Scientist: The target is a head-tail adaptor protein from Bacillaceae. Its site spans a helix, a set of largely hydrophobic strands, and loops bearing acidic side chains.

The target sequence is MNEYPHTIIFQQKTKIPDGSGGFTEDWATFKVVEALVQPLSGSKYFLAQQIQSKINYKIFMDFDSEINFKFRINYNGKILKIDAPIDQGGLEEVLCLLCVSEVSQ

The starting binder, with three helices, is QETFKEIIMRRMEEVADSFDEGPEAAKRAIRNLLVLLFMVEFLGGRYGLSPEEIEELVSIIEFLIEEAAKKVEEKSQ

This is the structural model for those sequences.
């Protein structure tokens, strides 16, 4: 019944002064969203590799115009990077994100 | 008042027209086609597509991805 059974956290990069004239980077919570997180199947993963992309997850959520590729996603401690600019050509009820997880299984 | 199927078909055509522009356009097209494929799978039933219509659209999109991948491998003139 719940199309979006998972909770994801969009995080935005910030720079924090380190006290000696430099900066460290941190990721601040931007928005918490209910979503459907799914790994790509083997055949779809193979298709993504044809463009030298390591896309291995897809995420569905309600459409949200504030979300763009500059955010990263934290899903239960797993970090997912959004692979490409989001252009769905007028399909504005649902957002589909193609993501790369650097953490191997 | 485009139906869901009409939106998908129009978007496939727009993306397919772009991938002959060069290897980088073909890479963007593959990403866009993957999103369309997943949208058909996720939303098709909600918008009244039969399983057969969904399979047909997925097959067409997969074919277009393979054609775009050939363009990624081709050298510019």
């Amino acid at each position: 019944m719940n199309e979006y059974p998972h909770t994801i956290i969009f995080q935005q990069k910030t720079k924090i002064p380190d006290g000696s004239g430099g900066f460290t980077e941190d990721w601040a919570t931007f928005k918490v969203v209910e979503a459907l997180v799914q790994p790509l199947s083997g055949s779809k993963y193979f298709l993504a590799q044809q463009i030298q992309s390591k896309i291995n997850y897809k995420i569905f959520m309600d459409f949200d115009s504030e979300i763009n590729f500059k955010f990263r996603i934290n899903y239960n401690g797993k970090i997912l990077k959004i692979d490409a600019p989001i252009d769905q050509g007028g399909l504005e009820e649902v957002l589909c994100l193609l993501c790369v997880s650097e953490v191997s299984q | 008042q485009e139906t869901f199927k009409e939106i998908i078909m129009r978007r496939m055509e727009e993306v397919a027209d772009s991938f002959d522009e060069g290897p980088e356009a073909a890479k963007r097209a593959i990403r866009n086609l993957l999103v369309l494929l997943f949208m058909v799978e996720f939303l098709g039933g909600r918008y009244g597509l039969s399983p057969e219509e969904i399979e047909e659209l997925v097959s067409i999109i997969e074919f277009l991805i393979e054609e775009a991948a050939k363009k990624v491998e081709e050298k510019s003139q």

Colleague: The structures and binding effects here are all model predictions, so experiments might show something different. The binder's second helix makes most of the contacts, with the first and third on its flanks. We compare each candidate with the baseline, the best design so far.

Scientist: Start with F42I and E62K. In helix 2, F42 rests against target Y4, L36, F60 and V94, while E62 in helix 3 forms a salt bridge with target K44. If the baseline acquires both, which way does binding move?

Colleague: Downward, by prediction. I42 keeps only target F60, and K62 has no lasting partner. Losing the ring's reach and putting a positive charge near a lysine could each contribute.

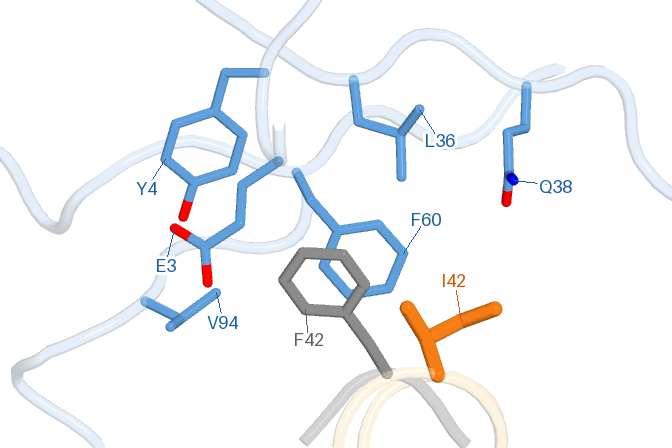
F42I near target Y4, L36, F60 and V94, with the old side chain gray, the new one orange and target residues blue. Only one of the repeated predictions is pictured each time, with dashes for its possible hydrogen bonds; the text counts only contacts that most of the models share.

Scientist: L43 in helix 2 touches target V94. For L43R, give me the direction of any change.

Colleague: None to speak of in predicted binding. R43 retains V94, pairs with target E3 and hydrogen-bonds to target Y4. Binder Y47 loses its hydrogen bond to target E93, however, so the gains may be offset.

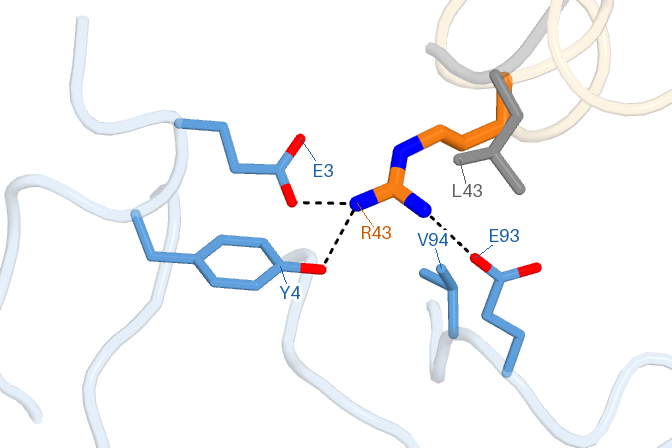
L43R with target E3, Y4, E93 and V94.

Scientist: Also in helix 2, I30 leans on target I51, and L36 grazes target L91. Is I30H with L36V better, worse or the same?

Colleague: About the same, as modelled. H30 touches target A48 and I51 and hydrogen-bonds to Q50, Q52 and the L47 backbone, while V36 makes no consistent contact. Polar groups shed water to form such bonds, which may limit the benefit.

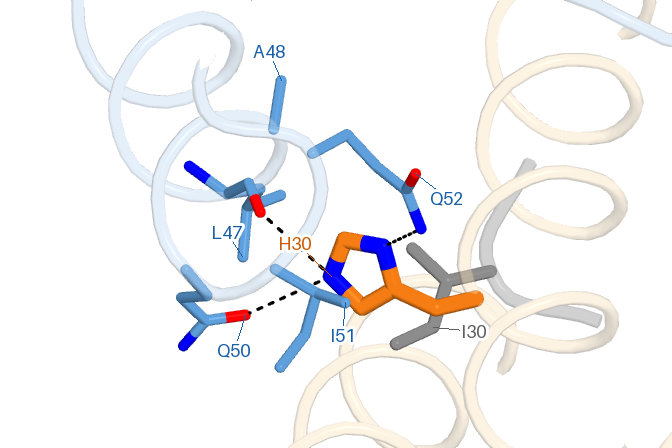
I30H with target L47, A48, Q50, I51 and Q52.

Scientist: How does binding shift, if at all, with I30V and Y47K? Those helix 2 positions currently touch target I51 and hydrogen-bond to target E93, respectively.

Colleague: It shifts upward in the prediction, making this the baseline. V30 still reaches I51, and K47 turns the hydrogen bond into a salt bridge. Charge pairing is a plausible reason, though the changes come together and neither can claim the credit.

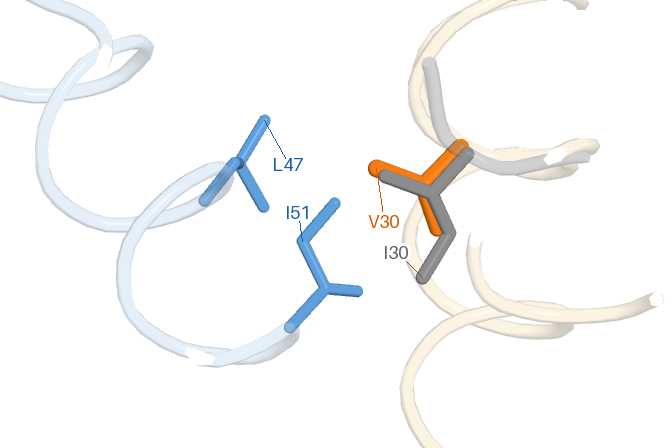
I30V with target L47 and I51.

Scientist: F38, midway along helix 2, nestles among target L40, K44, K58, F60, C96 and L98. A69 in helix 3 meets target Q50. What are F38W and A69Q likely to do?

Colleague: Likely diminish binding, the predictions say. Q69 hydrogen-bonds to Q50, but W38 loses F60, and binder M39 loses target V94 and C96. The larger ring may crowd its neighbor off the strands.

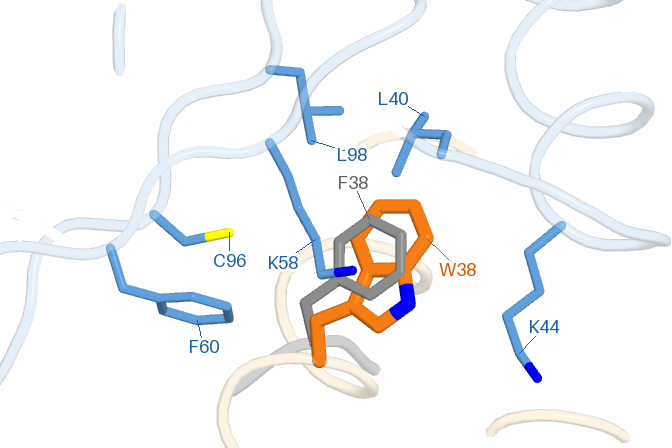
F38W with target L40, K44, K58, F60, C96 and L98.

Scientist: I65 in helix 3 lies against target L47. Suppose the baseline takes I65E. Where does binding go?

Colleague: Predicted binding rises, and we carry the change forward. E65 keeps L47 and adds a salt bridge to target K44, while binder V30 and L34 also settle against L47. Glutamate seems suited to both jobs, with carbons for the leucine and a charged tip for the lysine.

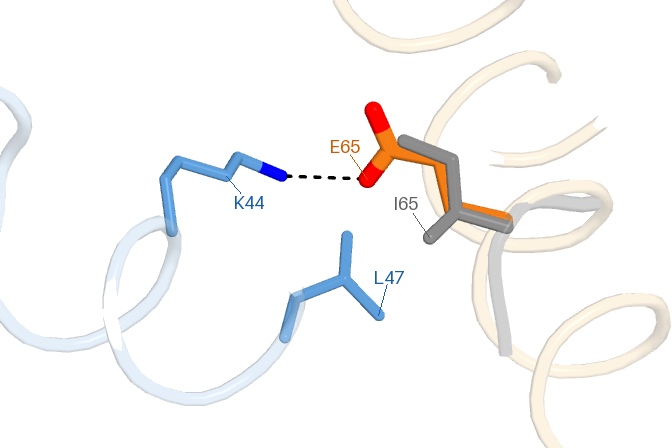
I65E with target K44 and L47.

Scientist: F4 in helix 1 contacts target L91, and binder K47 pairs with target E93. Which direction for F4Y with K47I?

Colleague: Downward: computed binding deteriorates. The tyrosine still contacts L91, but I47 finds no regular partner. The missing salt bridge is the likelier cause, although the new hydroxyl could matter too.

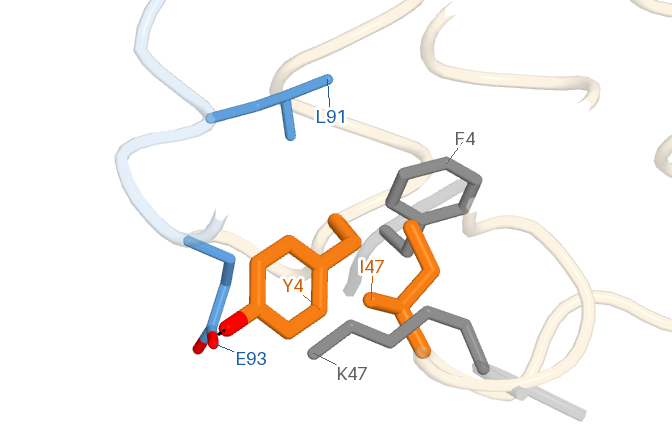
F4Y and K47I with target L91 and E93.

Scientist: N32 in helix 2 only brushes target D87. How does N32E compare with the baseline?

Colleague: It is predicted to bind about equally. E32 stays peripheral. Binder R11 trades its salt bridge with D87 for a hydrogen bond to the target's G89 backbone, which may roughly balance out.

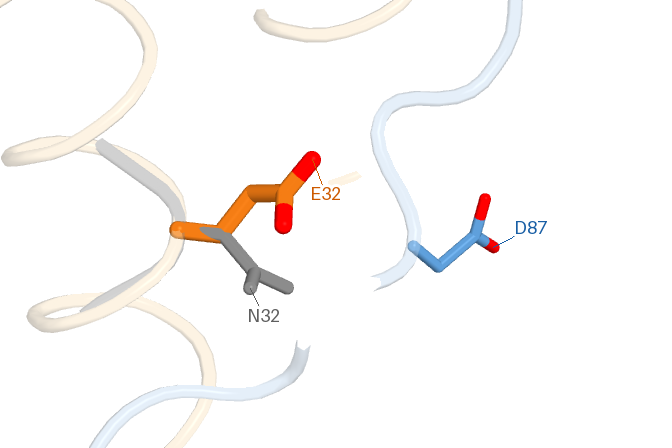
N32E beside target D87.

Scientist: I7 in helix 1 touches target L91, and M39 in helix 2 now touches target L91, V94 and C96. Do I7V and M39L shift binding?

Colleague: Upward, in the model, and both join the baseline. Each keeps its partners, binder I8 now reaches L91, and binder R11 gains a hydrogen bond to the target's D87 backbone. The more compact pair may let helix 1 sit closer, but I can't separate their contributions.

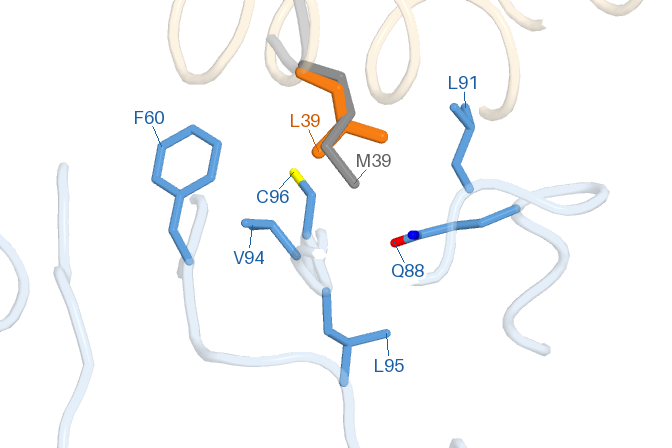
M39L with target F60, Q88, L91, V94 and C96.

Scientist: K27 in helix 2 lies along target I51 and now hydrogen-bonds to target Q52. Binder E65 holds target K44 and L47. What should K27S with E65D do?

Colleague: Sharply diminish predicted binding. No reliable bound arrangement emerges, so there are no new contacts to read. Both replacements are shorter and might fall short of their partners.

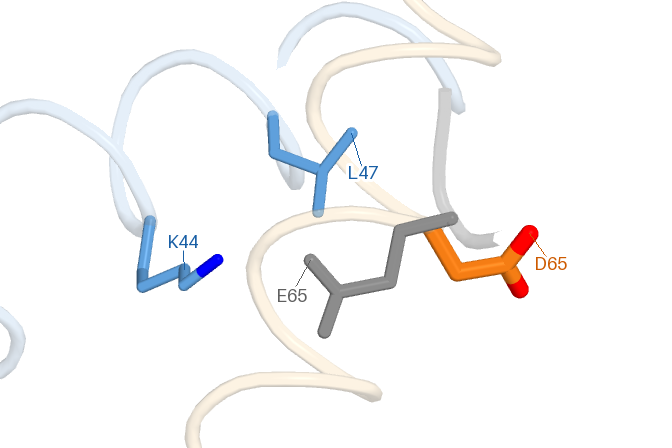
E65D, with the variant laid onto the baseline's pose, near target K44 and L47.

Scientist: R10 in helix 1 skims target G89. R31 in helix 2 contacts target I51, A84 and L98 and pairs with D83. With R10D and R31F, which way would binding move?

Colleague: Far downward, by prediction. The binder changes position, neither new residue holds a contact, and binder R11 loses target D87. Removing positive charge and adding an acid near this acidic stretch probably hurts, though either change could dominate.

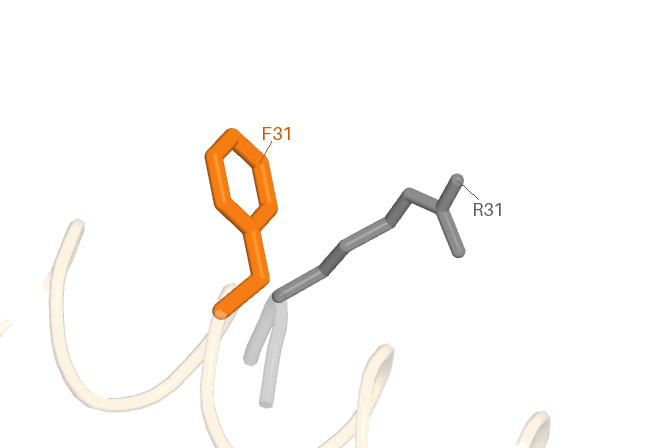
R31F, with the old binder laid onto the new pose and no target residue near enough to draw.

Scientist: Binder V30 sits against target L47 and I51. Give me the direction for V30L alone.

Colleague: Steeply downward for modelled binding. L30 keeps I51 but loses L47, as does binder L34. Binder K27 and R31 also lose target Q52 and L98, respectively. Isoleucine and histidine were accommodated in earlier backgrounds, so I suspect leucine's shape in this arrangement more than bulk alone.

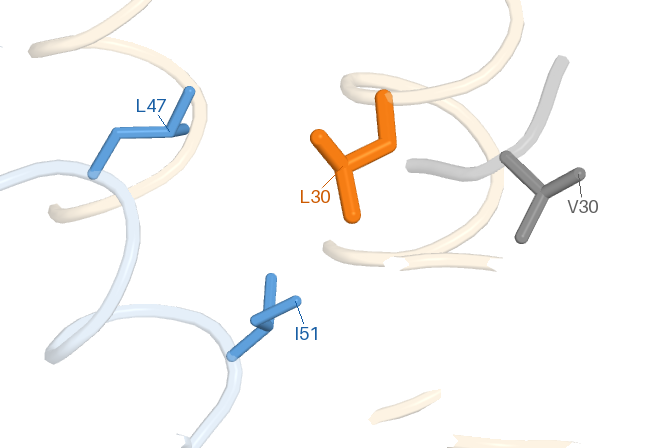
V30L, with the old binder laid onto the new pose, beside target L47 and I51.

Scientist: Back to binder K27, with its contacts to target I51 and Q52. Is K27I better, worse or the same?

Colleague: Far worse in the prediction, with no trustworthy placement on the target. Here the change stands alone. Lysine offers a long carbon chain and a polar tip, a combination that both isoleucine and serine lack, so that may be what this spot needs.

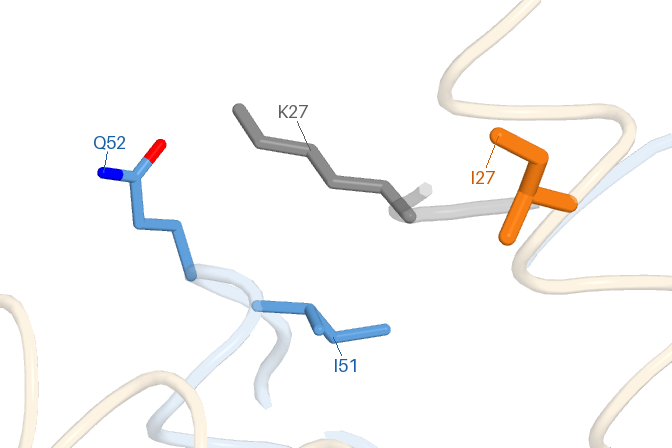
K27I, with the variant laid onto the baseline's pose, near target I51 and Q52.

Scientist: R11 in helix 1 grips target D87 by both side chain and backbone and touches G89. Binder L39 covers target L91, V94 and C96. How does binding shift with R11N and L39V?

Colleague: The computed shift is downward. N11 merely brushes G89, and V39 only skims target F60, L91 and C96. Both look too short to do the old jobs, and asparagine also lacks the charge.

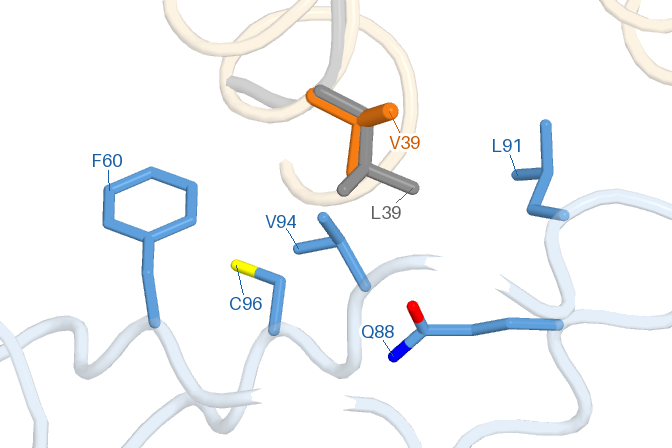
L39V with target F60, Q88, L91, V94 and C96.

Scientist: In helix 2, R31 pairs with target D83 beside I51, A84 and L98, and R46 pairs with target E3. What are R31V and R46M likely to do?

Colleague: Greatly diminish predicted binding, with no dependable complex to inspect. Neither replacement can form a salt bridge. Both candidates that lose R31 fare badly, which suggests it matters, but each carries another change.

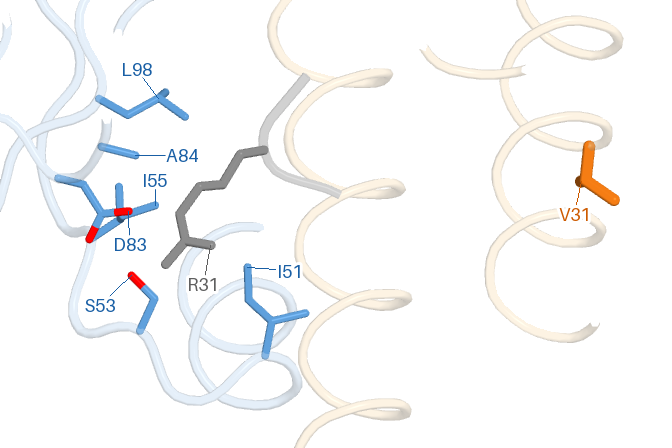
R31V, with the variant laid onto the baseline's pose, near target I51, D83, A84 and L98.

Scientist: Binder L43 still touches target V94. If it becomes L43W, where does binding go?

Colleague: Probably nowhere, as the prediction stays flat. W43 keeps V94 and hydrogen-bonds to target E93. With arginine also tolerated, this looks like a roomy edge where extra polar contacts add little.

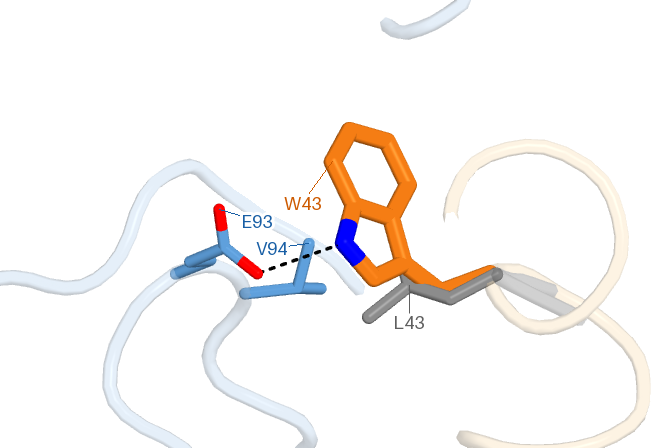
L43W with target E93 and V94.

Scientist: Which direction for F38D with L43V? Binder F38 fills the patch around target L40, F60 and L98, and L43 meets target V94.

Colleague: Strongly downward for expected binding. V43 retains V94. D38 forms a salt bridge with target K58 and still touches F60 and C96, but loses L40, K44 and L98. I suspect the aspartate, since a charge pair seems poor compensation for a ring in a greasy pocket, though the valine isn't tested alone.

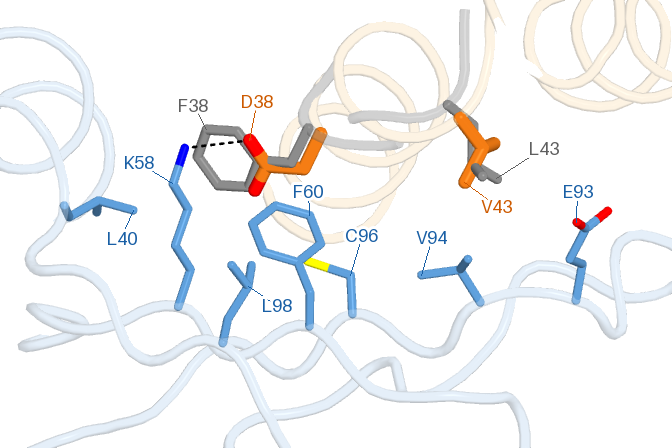
F38D and L43V with target L40, K58, F60, V94, C96 and L98.

Scientist: In helix 3, E62 pairs with target K44, and E73 grazes target Q50. Are E62Q and E73L together better, worse or the same?

Colleague: About the same, by prediction, so neither is kept. Q62 now only brushes K44, and L73 remains marginal at Q50. Binder E65 may satisfy that lysine well enough. The earlier E62K candidate lacked E65, reversed the charge and also lost F42.

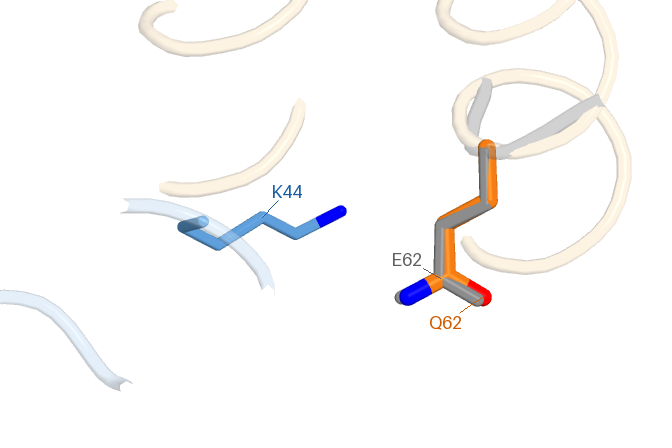
E62Q beside target K44.

Scientist: Which design comes out best overall?

Colleague: The one carrying I7V, I30V, M39L, Y47K and I65E. It is predicted to bind far better than the start, with a confidently modelled interface.

Its sequence is QETFKEVIMRRMEEVADSFDEGPEAAKRAVRNLLVLLFLVEFLGGRKGLSPEEIEELVSIIEFLEEEAAKKVEEKSQ

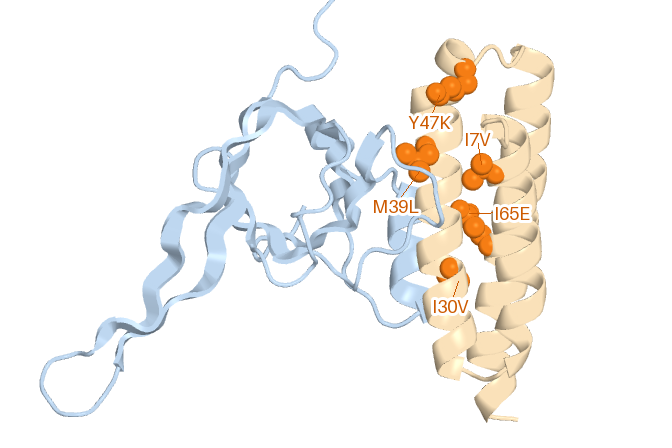
The final complex, with the target pale blue, the binder pale orange and side chains that differ from the start as orange spheres.

Scientist: So what does this target want from a binder?

Colleague: The predictions favor a hydrophobic center on helix 2: phenylalanines at binder positions 38 and 42 over the target's strands, and leucine at 39 against target L91, V94 and C96. They favor valine at 30 against target L47 and I51, and hydrophobic helix 1 residues around target L91.

Around that center, they favor long side chains with complementary chemistry. Binder R11, R31, R46 and K47 meet target D87, D83, E3 and E93, respectively. Binder K27 serves target I51 and Q52, while E65 serves target K44 and L47. The evidence is clearest for 27, 30 and 65, each changed alone, whereas the other assignments rest on paired changes and contacts. Binder positions 32 and 43 look more forgiving.

The predictions argue against isoleucine at 27 and leucine at 30. Less directly, they discourage shrinking the central side chains, putting tryptophan or aspartate at 38, and removing the positive charges that face the target's acidic loops.